Nanobody design against an actinomycete alpha/beta hydrolase

Target, the alpha/beta hydrolase: MVSGNPTIVLVHGAFADGSGFNAVAKRLVADGHPVVAAPNPLRGLAFDAAQVRALLDSIEGPIVLVGHSYGGAVISTAAAGNTKVKALVYLAAFVPETGESAQALVEKFPGSTVGESLKPVPLPDGQVDLYIDPKVFHPHFAADVSAEEAAFYSITQRPATGAALGEPATGPQAWHTIPNYNLISGADRIIPPATQEFMAQRSGAKTQVVEGASHMVFVSRPGAAVGLIETAVREQTSIR

Starting nanobody (VHH), numbered sequentially along the chain: EVQLVESGGGLVQAGGSLRLSCVASGISLRHSILAWYRQPPGNERDWVATIMGSGTNYADSVKGRFTVSRDNAKNTLYLQMNSLEPEDTATYYCWDFTNPIWGQGTLVTVSS

Co-folded model of the target and the binder:
Amino acid sequence: MVSGNPTIVLVHGAFADGSGFNAVAKRLVADGHPVVAAPNPLRGLAFDAAQVRALLDSIEGPIVLVGHSYGGAVISTAAAGNTKVKALVYLAAFVPETGESAQALVEKFPGSTVGESLKPVPLPDGQVDLYIDPKVFHPHFAADVSAEEAAFYSITQRPATGAALGEPATGPQAWHTIPNYNLISGADRIIPPATQEFMAQRSGAKTQVVEGASHMVFVSRPGAAVGLIETAVREQTSIR
Amino acid sequence: EVQLVESGGGLVQAGGSLRLSCVASGISLRHSILAWYRQPPGNERDWVATIMGSGTNYADSVKGRFTVSRDNAKNTLYLQMNSLEPEDTATYYCWDFTNPIWGQGTLVTVSS
């Protein structure tokens, strides 16, 4: 009833950029939602969360905050204490507790191929940018996406620093106080489905599993991602 | 204090094998993203291998001949080098991407 739809903020993960959200964003805009694809620097968890928090602070009205992969760790910290954020939506994402890093969570259950997929590029400041090697991006990161689209995403990916992937989450995690929703990619080779299930159960998320989906579930199955986001909007921001 | 100490280098004939070790102190390697690099004489450091969790990745020039591994109980990173070639002659360094520090290196010389 109210025309003040919440702003949907989309936060990409490591080895990605905002272009992966194109299909999801187009559908949400067509459905009348204001949408922002947040830049994520991928420099460090606390640093990235602070950048996203600044964006959230600039937005009027209620927010539904969406994170993919490492972007889930970012939104979990960024949204803490922000009363405008009405729901968190995790898409094949990390949902850390305080003290956990993306790297530690990847190790919690067997099956991840992220470690064998990395291609490092040293930086002048002693940090290293980590890419998913374009030669193996499709089968490990985006197996259920077409070869043509996966090749494009491998070219446009943004690297994450080793520090970002290894930095533990600090401070309160937003999923303790904000309702959360979780789309599990059922054939994910980056964050194993068992790891995603563990995190979703721990966070009390309303959970949906997309069988056969790769880590880029929001590209291969954009309807499932949009459907869960819109469920979050209806349940947490509708006046009824 | 965080330190990485490489050892196990030496002189070996082409076709031979060596195992390098990198012992860490002041940090736990269990949750680190780790690598081996090498610096051939008169050249820049080249990436050799990376380990994250149980996952490993290798430079094309060493794939199939070198194996990176980690012993968390000993806080030690290893590089098993087989079928060594003279082009593998270099000072080998371990590197922690999570806590970016370099060790002093260990020299490997492969004679023909």

All structures and effects here come from a structure prediction model rather than from measurement, so real binding may differ.

Trial 1. T50L, in CDR2, makes a far better predicted binder than the starting design. The threonine only grazes target P120, whereas leucine packs against it, probably because a longer nonpolar side chain reaches the proline ring. Binder N57 also settles onto P120, and framework Y37 gains a hydrogen bond to the target's G126 backbone, though some packing on target V114, E116 and L130 is lost. This design becomes the parent sequence.

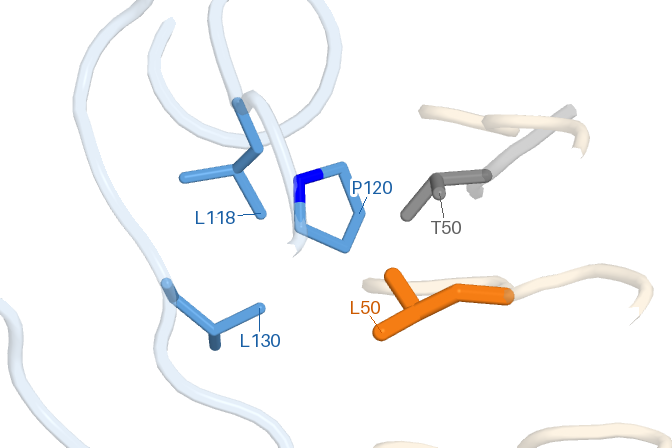
T50L near target L118, P120 and L130, with the old side chain gray, the new one orange and target residues blue. Here and below, any dashes link polar atoms that lie close in one sampled model; only those that persist from model to model count as bonds in the text.

Trial 2. T98R, in CDR3, is expected to reduce affinity. Threonine hydrogen-bonds to the backbone of G166 in a target helix, while arginine only rests against that residue. The binder's Y37 hydrogen bond goes too. A short hydroxyl side chain seems better placed here than a long, flexible one, and T98 stays.

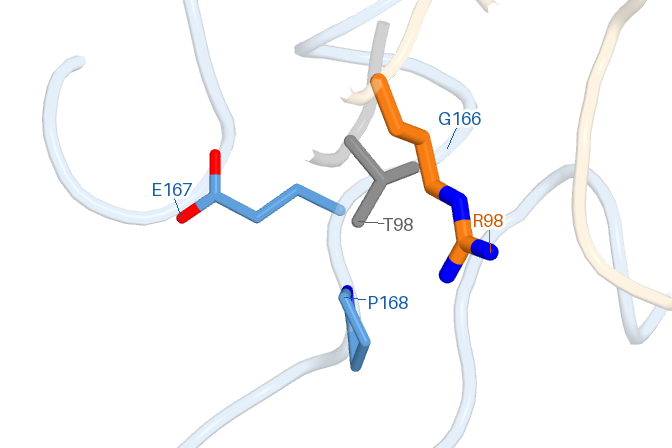
T98R beside target G166, E167 and P168.

Trial 3. With G55D in CDR2, the nanobody is a poorer predicted binder. Glycine lies at the margin of target G115 and E116. Aspartate gains contact with G115 but brings its negative charge close to E116. Repulsion may contribute, as may the loss of glycine's compactness and flexibility.

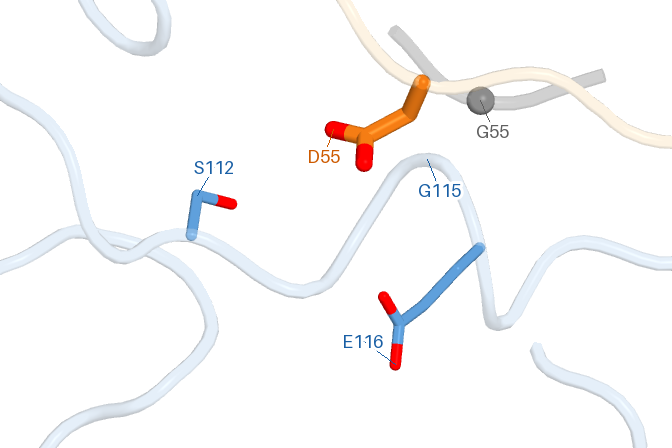
G55D with target S112, G115 and E116.

Trial 4. L50Y is expected to reduce affinity relative to the parent sequence. Tyrosine keeps leucine's packing on target P120, adds L118, and hydrogen-bonds to the backbone of G115 and L118. However, binder M52 loses L118, N57 loses P120, and Y37 loses its hydrogen bond. The large ring may be making its contacts at its neighbors' expense, so leucine is kept.

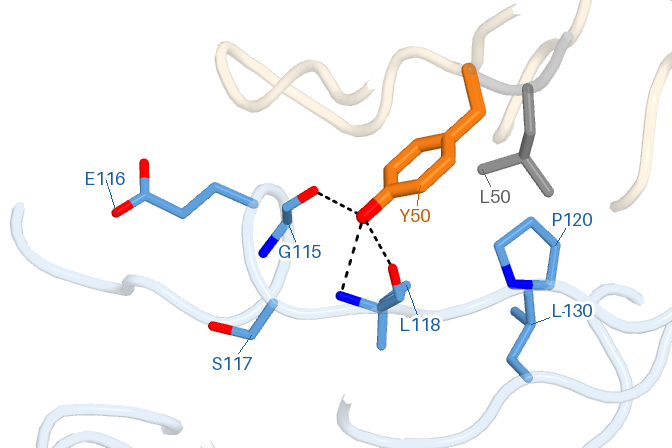
L50Y among target G115, E116, S117, L118, P120 and L130.

Trial 5. The CDR2 replacement N57P gives a poorer predicted binder. Asparagine packs on target P120, and proline sits on L118 instead. The binder also loses the hydrogen bonds from H31 and G53 to target E107, and from Y37 to G126. Proline restricts the backbone and cannot donate a hydrogen bond, so it may shift the loop while offering little in return.

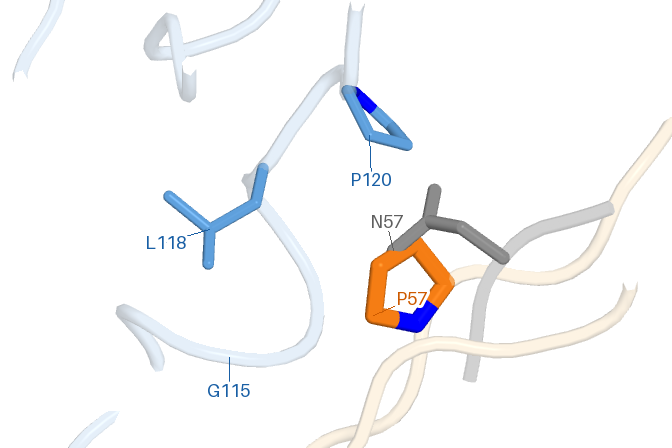
N57P near target G115, L118 and P120.

Trial 6. N57H is expected to enhance affinity. Histidine keeps asparagine's contact with target P120, extends the packing to E116 and L118, and hydrogen-bonds to the backbone of G115 and L118. Its flat ring carries two nitrogens, which plausibly suits a patch where nonpolar side chains lie beside exposed backbone. The parent sequence is now T50L/N57H.

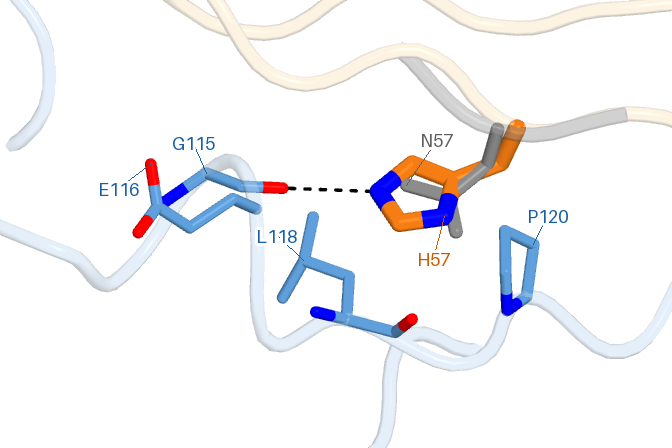
N57H with target G115, E116, L118 and P120.

Trial 7. A much poorer predicted binder results from M52T in CDR2. Methionine packs against target Q103, G115 and L118, bridging helical residues and a strand. Threonine only brushes them, and framework W102 loses contact with target G126. The short, polar side chain probably leaves this space underfilled.

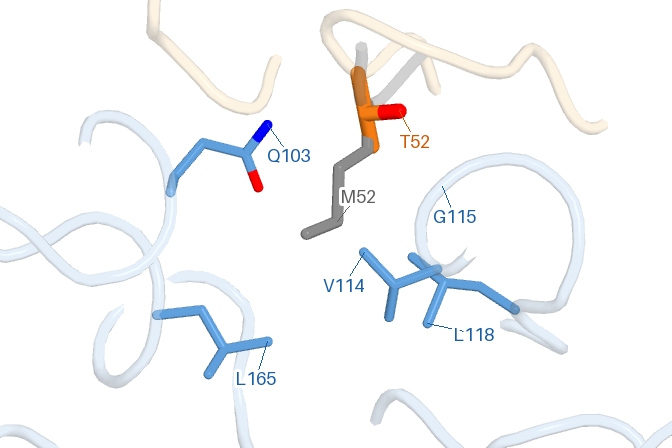
M52T among target Q103, V114, G115, L118 and L165.

Trial 8. M52L is expected to leave affinity about the same. Leucine holds methionine's contacts with target Q103 and L118, though not G115. Binder T98 picks up target P168, while W102 again loses G126. Taken with the threonine result, this suggests that the position needs nonpolar bulk more than methionine itself. The parent sequence keeps M52.

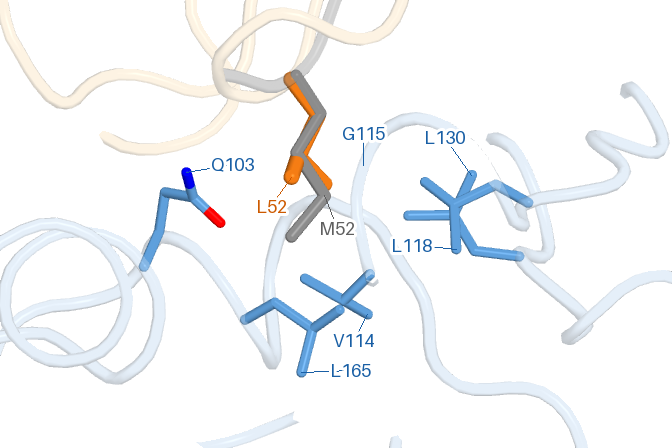
M52L surrounded by target Q103, V114, G115, L118, L130 and L165.

Trial 9. G53A, in CDR2, is expected to reduce affinity sharply. Glycine hydrogen-bonds through its backbone to E107 on a target helix. With alanine, the model cannot place the nanobody reliably, so the new contacts are unknown. Even a methyl group may crowd this close approach, or the loop may need a conformation that favors glycine.

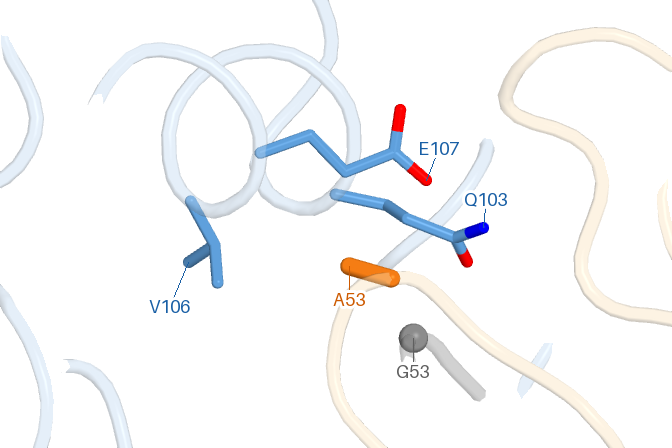
G53A next to target Q103, V106 and E107.

Trial 10. L50F is a poorer predicted binder than the parent sequence. Leucine only skims target L118 and L130, while phenylalanine packs on both and on V128. These added contacts do not explain the result. Since tyrosine also falls short, an aromatic ring may be too bulky or rigid for this spot.

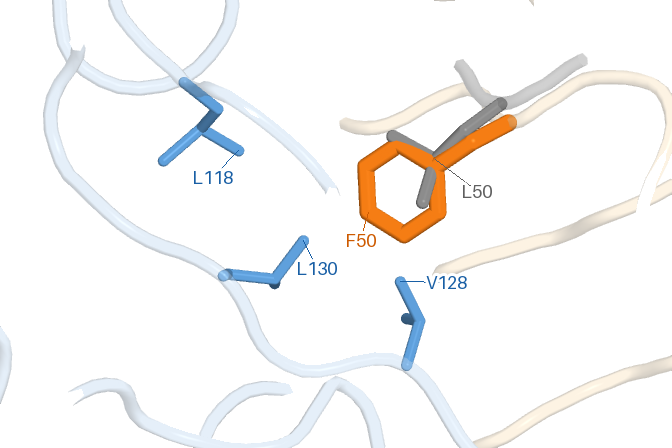
L50F facing target L118, V128 and L130.

Trial 11. In CDR3, F97Y gives a better predicted binder. Both rings pack on target V128 and G162, so the contacts do not account for the gain. The added hydroxyl might suit a partly exposed position, but no new hydrogen bond to the target appears. The replacement is carried forward, making the parent sequence T50L/N57H/F97Y.

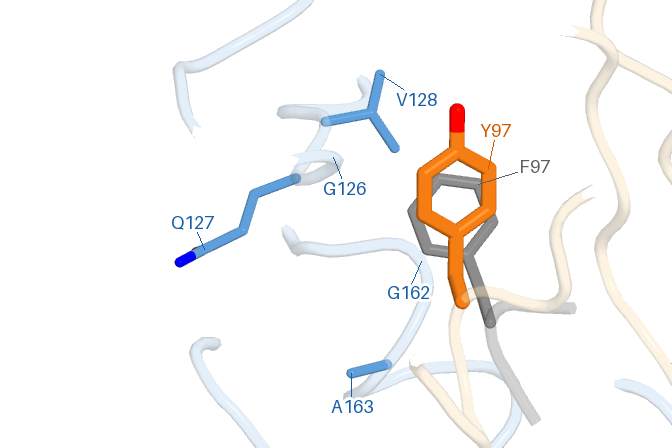
F97Y with target G126, Q127, V128, G162 and A163.

Trial 12. G55H is expected to reduce affinity. Histidine packs on target G115 and E116, which glycine hardly reaches, but binder M52 loses G115, G53 loses its hydrogen bond to E107, and H57 loses its bond to the L118 backbone. With aspartate also unfavorable, charge is unlikely to be the whole story: a side chain here may disturb how CDR2 sits.

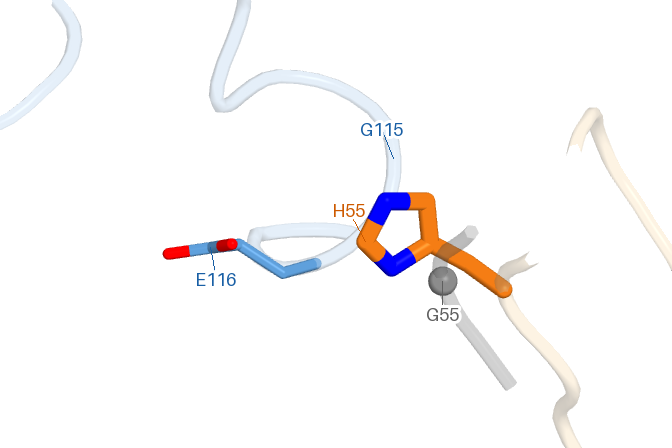
G55H beside target G115 and E116.

Trial 13. Making H57M yields a poorer predicted binder. Methionine preserves the packing on target L118 and P120 but gives up histidine's hydrogen bonds to the G115 and L118 backbone. Binder M52 also loses contact with G115. This suggests that histidine's polar atoms matter along with its bulk, and H57 is retained.

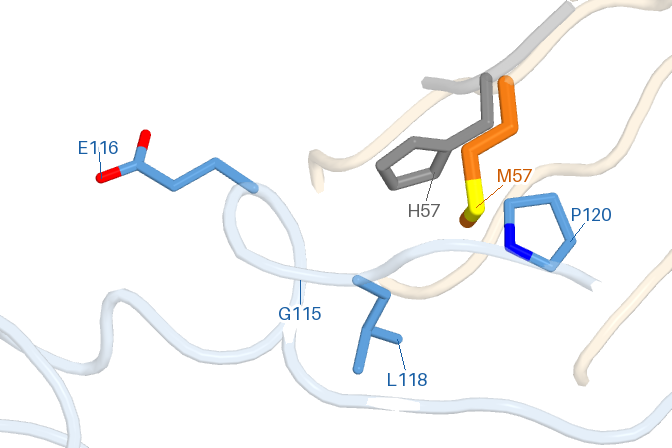
H57M near target G115, E116, L118 and P120.

Trial 14. Affinity is expected to fall steeply with G53H. Histidine lies against target E107, but the backbone hydrogen bond that glycine makes to it is gone. Because small alanine and large histidine both fare badly, the likeliest reading is that this position has no room for a side chain or depends on glycine's backbone freedom.

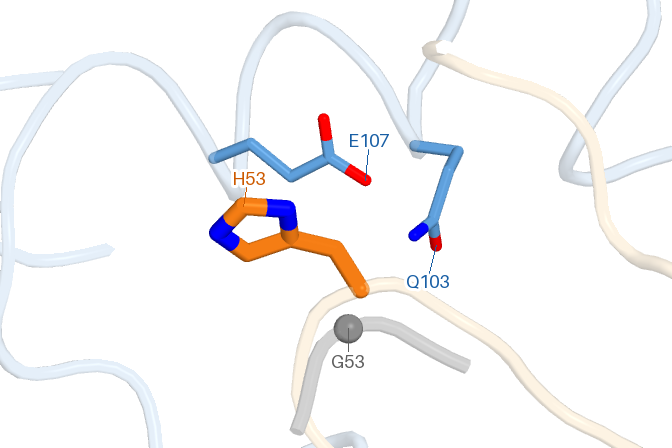
G53H with target Q103 and E107.

Trial 15. W95S, in CDR3, is a far poorer predicted binder. Tryptophan packs on G126 in a target loop and hydrogen-bonds to its backbone, whereas serine makes no consistent contact. Binder Y37 also leaves G126, and H57 loses its bond to G115, despite some new packing on target V114, P120 and P122. Glycine leaves the target backbone exposed, which probably suits a broad indole ring with its own hydrogen bond donor.

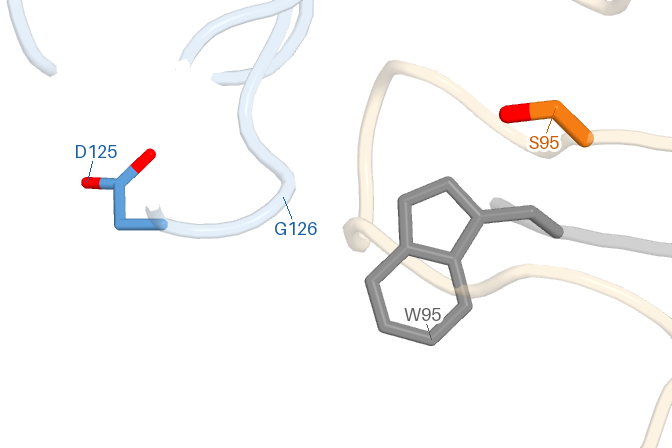
W95S next to target D125 and G126.

Trial 16. The CDR1 replacement I33G is expected to reduce affinity. Isoleucine packs against target Q103, G162 and L165, and glycine keeps no stable hold on the target. Binder T98 also loses its hydrogen bond to G166, and M52 trades G115 for L130. Removing the side chain probably leaves a gap against these helices, so I33 stays.

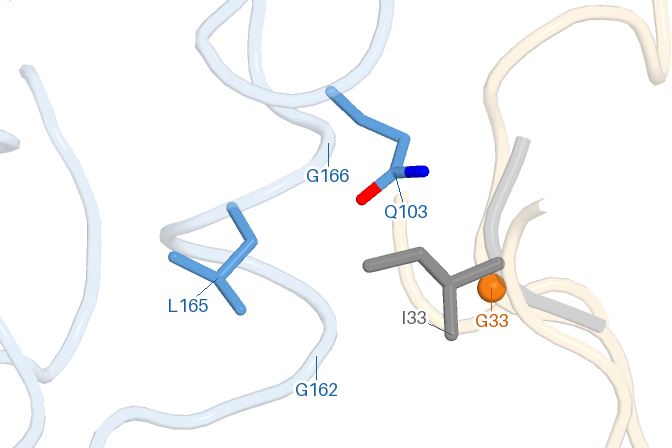
I33G with target Q103, G162, L165 and G166.

The best design overall is T50L/N57H/F97Y, a far better predicted binder than the starting nanobody, with a confidently modelled interface.

Final sequence: EVQLVESGGGLVQAGGSLRLSCVASGISLRHSILAWYRQPPGNERDWVALIMGSGTHYADSVKGRFTVSRDNAKNTLYLQMNSLEPEDTATYYCWDYTNPIWGQGTLVTVSS

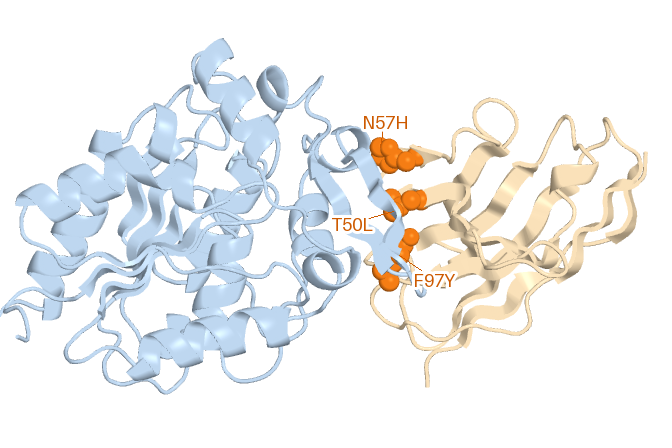
The whole final complex, with the target pale blue, the binder pale orange and the side chains that differ from the start as orange spheres.

Against this target, the predictions favor medium-sized nonpolar side chains at three binder positions: leucine at 50 on target P120 and V128, methionine or leucine at 52 on Q103 and L118, and isoleucine at 33 on Q103, G162 and L165. Tyrosine is preferred to phenylalanine at 97, over target V128 and G162.

They also favor side chains that both pack and hydrogen-bond to exposed target backbone: binder H57 at G115 and L118, W95 at G126, and T98 at G166. Binder positions 53 and 55 do best as glycine, especially 53, whose backbone bonds to target E107.

The changes to avoid are aromatic rings at binder position 50, small residues at 33, 52 or 95, proline or methionine at 57, arginine at 98, and added side chains at 53 or 55. Extra contacts at one position are a poor guide to predicted affinity, particularly when neighboring residues lose theirs.